Editing an antibody against a GntR family regulator

The starting design is an antibody Fv that sits against a GntR family transcriptional regulator of the FCB group, mostly through its heavy chain. Every structure and binding outcome here is a computer prediction, and none has been measured.

Target: MISIDHHNGIPVFRQIIDQVKFHVVSGLLAPGDELPSTRALSGQLGLNPMTVSKAYSLLEAEGLVERRRGRPLTVKPLRDQTVHAEKLEQLKPQLTQLATMVRQLGVDRAEVVDLFHSILDTLEEDNHDT

Starting design: VH: EVQLQQSGAELVRPGASVKLSCTASGFKFTDYYLHWVKQRPEQGLEWIGRIYLSFLFTRYAPKFQDKATITADTSSNTAYLQLSSLTSEDTAVYYCTRPRGPKSKAFGYWGQGTTLTVSS VL: DIQMTQTTSSLSASLGDRVTISCRASQDVSKYLNWYQQKPDGTVKLLIYYASRLASGVPSRFSGSGSGTDYSLTISNLEQEDIATYFCQQSNDFPWTFGGGTKLEIK

Predicted complex (target, then binder):
């Protein structure tokens, strides 16, 4: 599910950073995971290596990855509060769209909240498979 | 049908390097991790490491960090395990394996294994 | 590293029997515990994941249970095709680790 959209107005290095963050937050990438070389990733994504190098530098500056002597860049542990806040930020665009629809449809807000709880209760997801 | 086809048996000398391959079919290659597992008769099964095929992120068991290099070529749906500075301890059967699903922590599909023999 | 112990290395039983294979982790693995079957030809197959969930295509005579550090695989109504070596594996902490295996023989 990692893709680059050259036409959405977001710089490519920013798209890389955001997708790495999402993978860390979702738990798909774990602390201790090693990043590919800039050549390997740029080759896979069809990108300029300098673009990937810029994304890596910014990930390091933000504290999401660290250098290890003789090893590739490595994903760092995040604090629990940081992970929690980032998860909520990932949900915000969809929640905003939903809230707009609730206003346009004129549905009672308490009923929508109850419906959301009901949907959550009926979803069976094996989060332990990750 | 999900298939993982591994390269054939290898006979190599101590001190050399070898590169084993695992070619996948029947699923979207880049959606998954691919893992490598070593088996010796008296030592059992050992997890070597994994590669996330979408971004090529890797993870190794500490024992294998200086022995193994896991790579992939997404254009050919092939993952590789390179083993360096071979010794008799590297004589084993090596499996590639894929999880049940993209986020699963259980190995749902296994290659047939590749026998590596390190002998002078 | 989490050590996985299968204290019984070999087990002999009769067709139709019920057998239980034990697996102990050196620390809590929170049900991230899987069971694999390896046939004599080397073929490996997932039987049970997340301690008790049956993998697709696996007969219902296989079941898993346990929590914390103690887990087990139960095979009821043993059949000839169940001749294999059975491995537990934890996927809670890296590096992921396997038990030493239990070889099941019929008769």
């Amino acid at each position: 599910m990692i893709s680059i959209d050259h036409h959405n107005g977001i710089p490519v290095f920013r798209q890389i950073i955001d997708q790495v963050k999402f993978h860390v937050v979702s738990g798909l990438l774990a602390p201790g995971d090693e990043l590919p070389s800039t050549r390997a990733l740029s080759g896979q994504l069809g990108l300029n290596p300098m673009t990937v190098s810029k994304a890596y530098s910014l990930l390091e500056a933000e504290g999401l990855v660290e250098r290890r002597r003789g090893r590739p860049l490595t994903v760092k542990p995040l604090r629990d509060q940081t992970v929690h806040a980032e998860k909520l930020e990932q949900l915000k665009p969809q929640l905003t769209q939903l809230a707009t629809m609730v206003r346009q449809l004129g549905v009672d807000r308490a009923e929508v909240v109850d419906l959301f709880h009901s949907i959550l209760d009926t979803l069976e997801e094996d989060n332990h498979d990750t | 049908e999900v298939q993982l086809q591994q390269s054939g048996a290898e006979l190599v000398r101590p001190g050399a390097s070898v590169k084993l391959s695992c070619t996948a079919s029947g699923f979207k290659f880049t959606d998954y991790y691919l893992h490598w597992v070593k088996q010796r008769p008296e030592q059992g099964l050992e997890w070597i490491g994994r590669i996330y095929l979408s971004f090529l992120f890797t993870r190794y068991a500490p024992k294998f960090q200086d022995k193994a290099t896991i790579t992939a070529d997404t254009s050919s749906n092939t993952a590789y395990l390179q083993l360096s500075s071979l010794t008799s301890e590297d004589t084993a059967v090596y499996y590639c394996t894929r999880p049940r699903g993209p986020k699963s922590k259980a190995f749902g599909y296994w290659g047939q294994g590749t026998t590596l023999t390190v002998s002078s | 590293d989490i050590q996985m112990t299968q204290t019984t290395s070999s087990l002999s039983a009769s067709l139709g029997d019920r057998v239980t294979i034990s697996c102990r982790a050196s620390q809590d693995v929170s049900k991230y515990l899987n069971w694999y079957q390896q046939k004599p030809d080397g073929t490996v197959k997932l039987l049970i994941y997340y301690a008790s969930r049956l993998a697709s295509g696996v007969p219902s005579r296989f079941s898993g249970s346990g929590s914390g550090t103690d887990y087990s695989l139960t095979i009821s109504n043993l059949e000839q095709e169940d001749i294999a070596t059975y491995f537990c594996q934890q996927s809670n902490d890296f590096p992921w680790t396997f038990g030493g295996g239990t070889k099941l023989e019929i008769k």

H: and L: mark the antibody's heavy and light chains, each numbered sequentially, and unprefixed residues belong to the target. CDR-H2 lays hydrophobic side chains across Val20, Leu29, Pro36 and their neighbours, while two of its arginines pair with Asp33. CDR-H1 meets Leu28, and CDR-H3 and CDR-L2 reach the tail from His128 to Thr130.

1. H:Lys103 in CDR-H3 only grazes Leu28, Asp129 and Thr130, so if I introduce H:p.Lys103Ser, does predicted binding go down? Yes, it drops. The candidate has no reliable placement on the target. The lysine's charge may matter near the acidic tail.

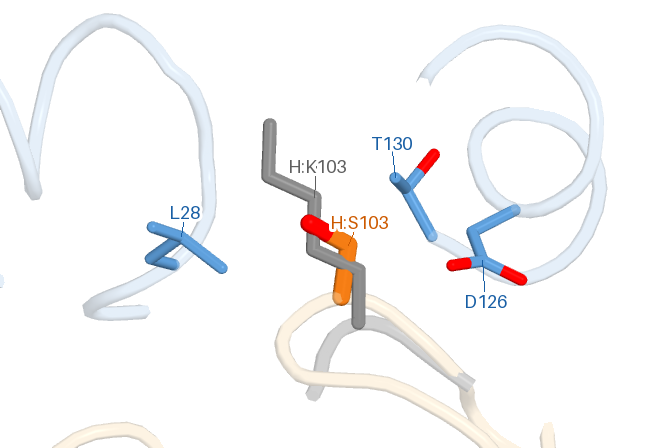
H:p.Lys103Ser, with the old side chain gray, the new one orange, and target residues Leu28, Asp126 and Thr130 blue. Dashes in these pictures mark polar contacts in a single prediction; the text goes by what most predictions agree on, which may be fewer bonds.

2. Can you tell me whether H:p.Lys103Gly, which removes that lightly touching side chain altogether, improves or worsens predicted binding? It worsens it. The docking is uncertain again, suggesting that lysine offers charge or reach that both small replacements lack.

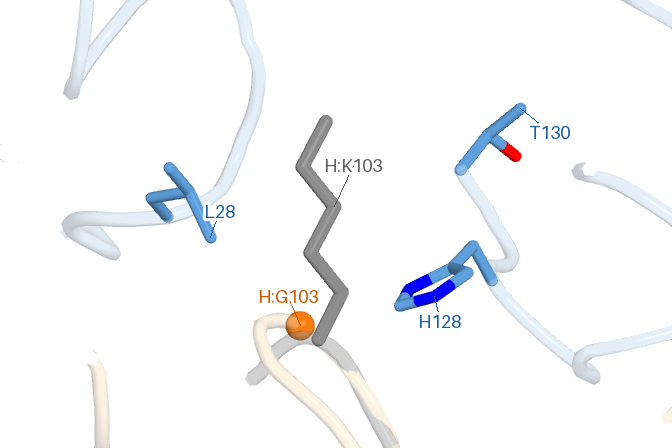
H:p.Lys103Gly with Leu28, His128 and Thr130.

3. H:Asp31 brushes Met1, and H:Arg50 forms a salt bridge with Asp33. Good or bad for binding: H:p.Asp31Gly with H:p.Arg50Trp? Bad, in the prediction. No dependable complex emerges. Losing the salt bridge is a plausible cause, though the two edits cannot be separated.

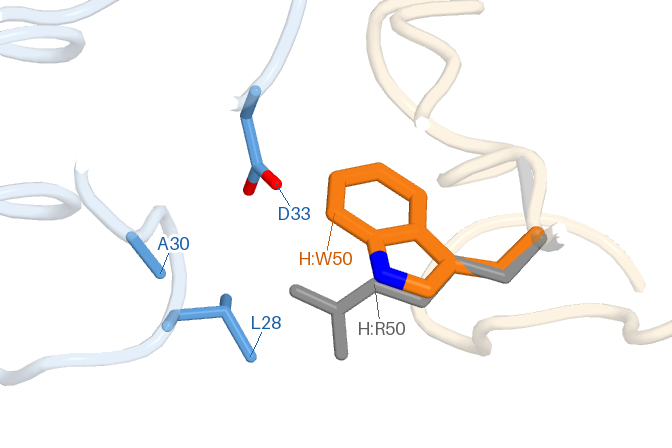
H:p.Arg50Trp, laid onto the earlier design's pose, with Leu28, Ala30 and Asp33.

4. H:Arg59 also pairs with Asp33, rests on Gly32 and hydrogen-bonds to the Pro31 backbone. Does H:p.Arg59Ile weaken or strengthen the modelled association? It weakens it. The antibody's position becomes unclear, probably because isoleucine supplies neither the charge nor the hydrogen bond.

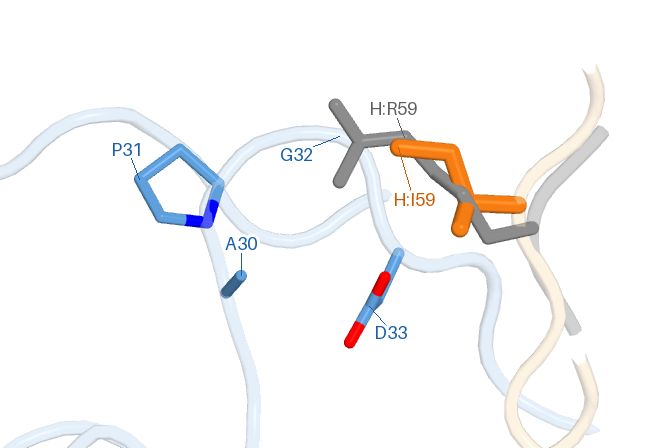
H:p.Arg59Ile with Ala30, Pro31, Gly32 and Asp33.

5. H:Ser104 lies against Asp129, their backbones hydrogen-bonded. If I introduce H:p.Ser104Gly, does predicted binding go down? No, it holds steady. Glycine merely skims Thr130, so the lost bond seems dispensable. The starting design remains the current lead.

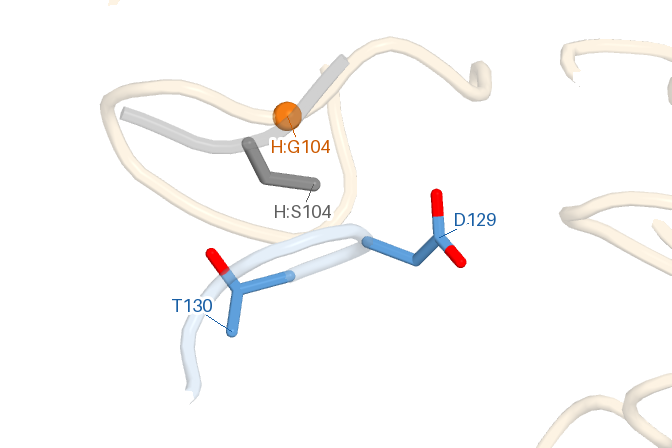
H:p.Ser104Gly with Asp129 and Thr130.

6. H:Tyr52 hydrogen-bonds to His23 and nestles against it, Leu28 and Leu29, while L:Tyr32 just reaches Asp129. Does H:p.Tyr52Gly with L:p.Tyr32Thr improve or worsen computed binding? Neither; it looks neutral, and the pair is not kept. Both new residues lack steady contacts, and H:Lys105 leaves Thr130. H:Gln65 may compensate by bonding to Glu34 and leaning on Arg71.

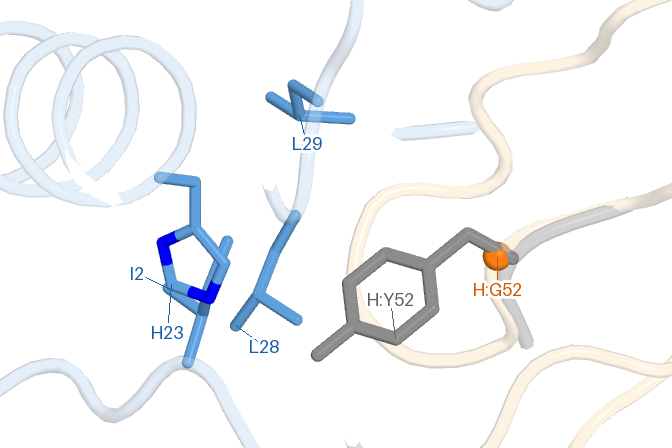
H:p.Tyr52Gly with Ile2, His23, Leu28 and Leu29.

7. H:Ser54 bonds to Gln44 through its own backbone. Good or bad for predicted binding: H:p.Ser54Leu? Bad. The candidate finds no convincing fit. Leucine could make the same backbone bond, so its bulk is the likelier problem.

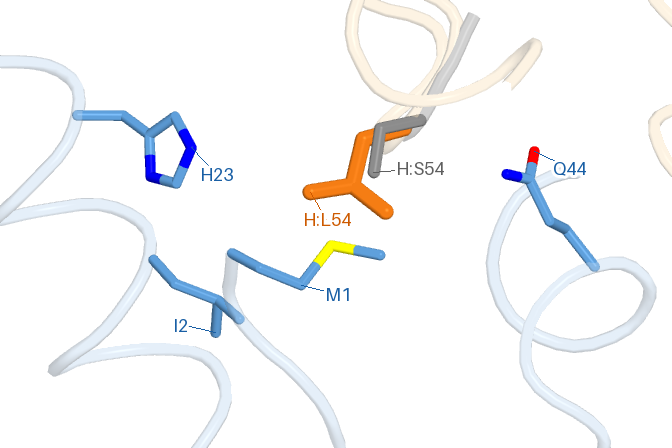
H:p.Ser54Leu with Met1, Ile2, His23 and Gln44.

8. H:Phe55 sits among Ile2, Gln19, Val20, Leu41 and Leu45. Does H:p.Phe55Val weaken or strengthen the predicted association? It weakens it. The resulting arrangement is doubtful. Valine, short and branched close to the backbone, may not reach into this largely hydrophobic patch.

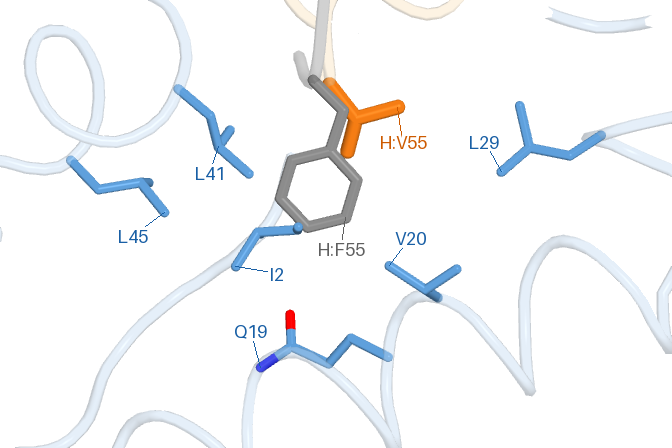
H:p.Phe55Val with Ile2, Gln19, Val20, Leu41 and Leu45.

9. H:Thr58 shares a backbone-to-backbone hydrogen bond with Glu34, so if I introduce H:p.Thr58Asn, does modelled binding go down? Yes, it drops. No trustworthy contacts can be read. Threonine's branching may help hold the backbone extended for that bond.

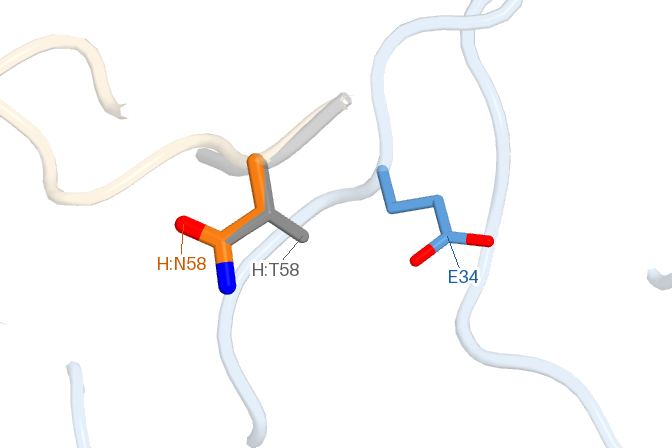
H:p.Thr58Asn with Glu34.

10. Can you tell me whether H:p.Phe55Leu, replacing the ring in the patch around Ile2 and Val20, improves or worsens predicted binding? It improves it, and this candidate becomes the current lead. Leucine keeps only the Ile2 contact, H:Tyr33 gains a hydrogen bond to Asp33, and H:Arg59 stops pressing against Asp33. The contacts alone do not explain the gain, though leucine may fit more easily than phenylalanine while reaching farther than valine.

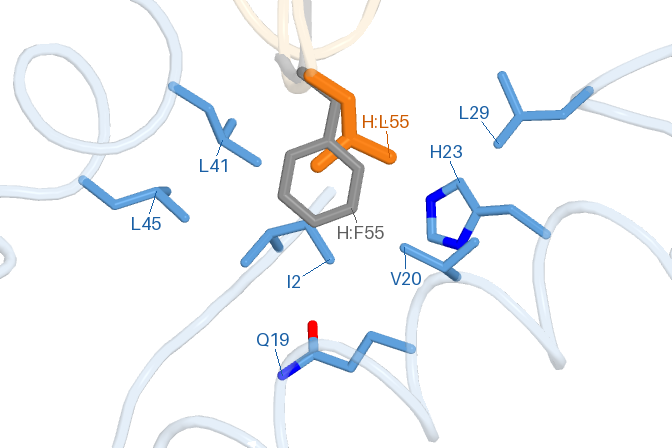
H:p.Phe55Leu with Ile2, Val20, His23, Leu41 and Leu45.

11. H:Ser54 now bonds to the Ile2 backbone as well as Gln44, while L:Arg53 has no lasting target contact. Good or bad for binding: H:p.Ser54Ala with L:p.Arg53Lys? Good, by prediction, and both edits carry forward. Alanine keeps only the Gln44 bond, and the lysine brushes His128. H:Arg100, H:Ser104 and H:Lys105 gain contacts with Asp129, while H:Lys105 loses a backbone bond to Thr130 and H:Phe57 leaves Asp33. A better-seated tail may be the reason, but neither edit can take sole credit.

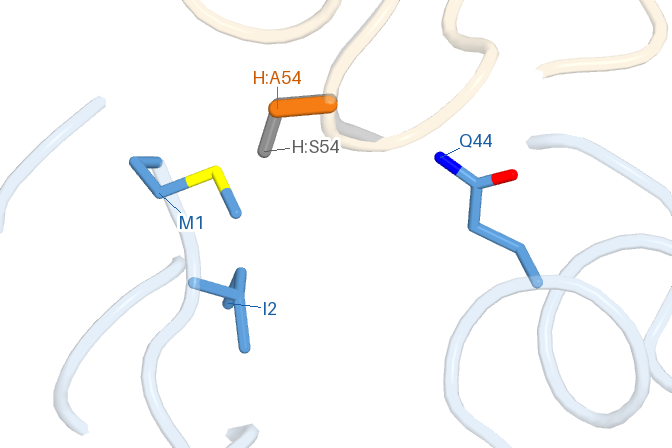
H:p.Ser54Ala with Met1, Ile2 and Gln44.

12. H:Phe57 is surrounded by Leu29, Glu34, Leu35, Pro36 and Val75. Does H:p.Phe57Tyr weaken or strengthen the computed association? It weakens it greatly. The antibody cannot be placed with confidence. This snug, mostly nonpolar site probably has no room or partner for a hydroxyl.

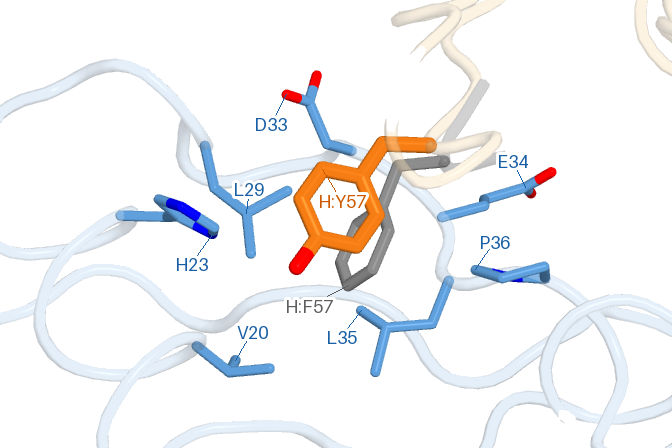
H:p.Phe57Tyr with Val20, Leu29, Glu34, Leu35 and Pro36.

13. H:Tyr52 touches His23, Leu28 and Leu29 and now bonds to the Met1 backbone, while H:Arg100 holds Asp129 by a salt bridge and a hydrogen bond. If I introduce H:p.Tyr52Leu with H:p.Arg100Lys, does predicted binding go down? Yes, sharply. No clear binding mode remains. An earlier candidate tolerates losing this tyrosine, which casts suspicion on the arginine edit, although leucine could also fit badly.

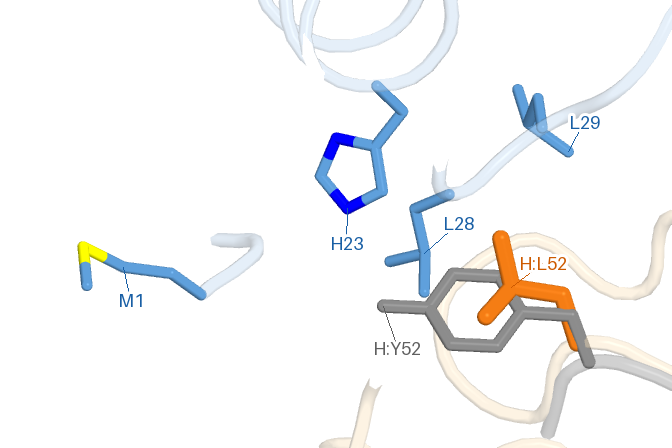
H:p.Tyr52Leu with Met1, His23, Leu28 and Leu29.

14. H:Leu53 meets the target only through a bond from its backbone to Gln44. Does H:p.Leu53Gln improve or worsen modelled binding? It worsens it severely. The complex is poorly defined, and target contacts do not explain why. Perhaps leucine supports the loop's own shape.

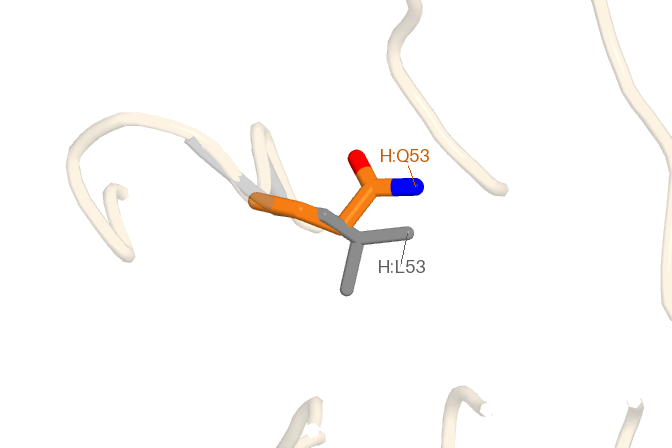
H:p.Leu53Gln, with no target residue close enough to draw.

15. H:Leu56 lies across Pro36, Ala40 and Gln44. Good or bad for predicted binding: H:p.Leu56Ala? Very bad. The candidate lacks a credible docking, likely because a methyl group covers too little of that surface.

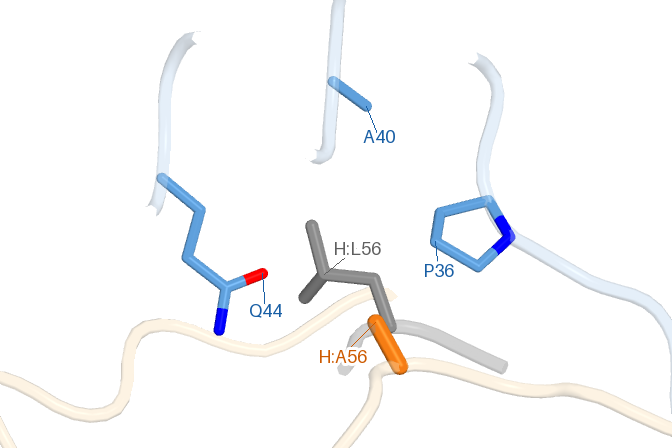
H:p.Leu56Ala with Pro36, Ala40 and Gln44.

16. H:Tyr33 in CDR-H1 rests on Leu28 and hydrogen-bonds to its backbone. Does H:p.Tyr33His weaken or strengthen the predicted association? It strengthens it, and the edit joins the current lead. Histidine keeps both interactions. H:Lys28 now meets Met1, H:Phe57 regains Asp33 and H:Lys103 settles against Leu28, while H:Tyr52 loses its Met1 bond. The smaller ring may let neighbouring loops sit closer.

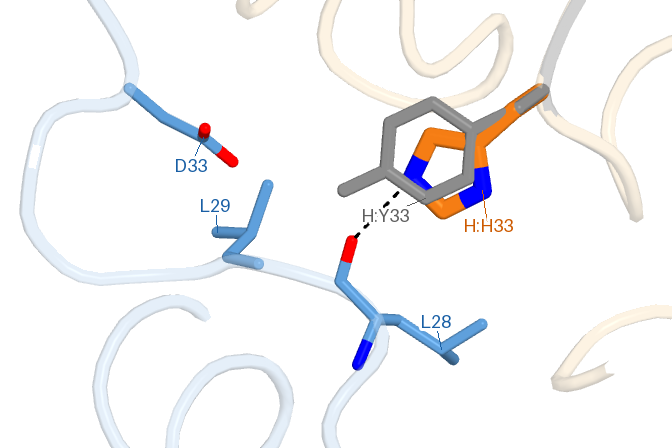
H:p.Tyr33His with Leu28, Leu29 and Asp33.

17. H:Tyr52 still bonds to His23 and lies against it, Leu28 and Leu29. If I introduce H:p.Tyr52Phe, does computed binding go down? No, it holds steady, and the edit is not kept. The ring retains its neighbours without the hydrogen bond, and H:Leu55 picks up Val20. The hydroxyl appears to add little.

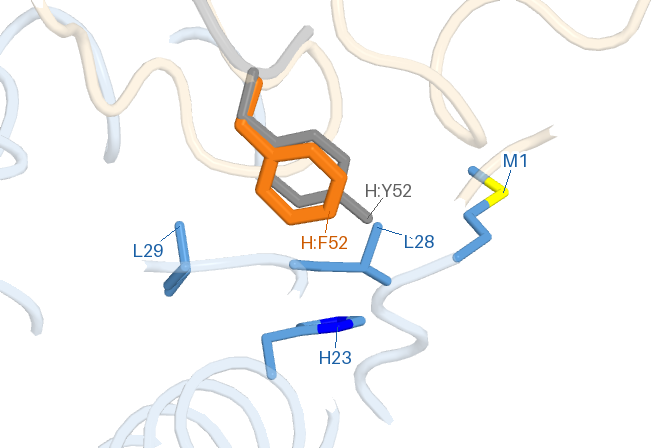
H:p.Tyr52Phe with Met1, His23, Leu28 and Leu29.

The best design overall is candidate 16, carrying H:p.Tyr33His, H:p.Ser54Ala, H:p.Phe55Leu and L:p.Arg53Lys. Its predicted binding is far better than the starting design's, and its interface is modelled with confidence.

Final design: VH: EVQLQQSGAELVRPGASVKLSCTASGFKFTDYHLHWVKQRPEQGLEWIGRIYLALLFTRYAPKFQDKATITADTSSNTAYLQLSSLTSEDTAVYYCTRPRGPKSKAFGYWGQGTTLTVSS VL: DIQMTQTTSSLSASLGDRVTISCRASQDVSKYLNWYQQKPDGTVKLLIYYASKLASGVPSRFSGSGSGTDYSLTISNLEQEDIATYFCQQSNDFPWTFGGGTKLEIK

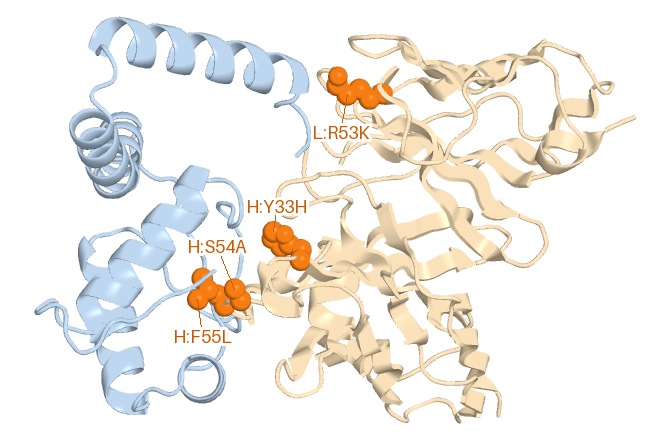
The final complex, with the target pale blue, the antibody pale orange and the side chains that differ from the start as orange spheres.

For this target, the predictions favor a closely fitted, hydrophobic CDR-H2: H:Leu55 beside Ile2 and His23, H:Leu56 over Pro36 and Ala40, and H:Phe57 among Leu29, Leu35 and Val75. They also favor keeping H:Leu53, a small residue at H:54 and H:Thr58, whose backbones bond to the target. Around this core, they prefer histidine at H:33 against Leu28, and positive side chains near acidic ones: H:Arg59 at Asp33 and H:Lys103 near the tail. H:Arg50 and H:Arg100 probably belong in that group, though each is changed only alongside another edit.

There appears to be some freedom at H:52 and H:104. The changes to avoid are added polarity at H:53 or H:57, bulk at H:54, short side chains at H:55 or H:56, and loss of the positive charges facing Asp33 and the tail.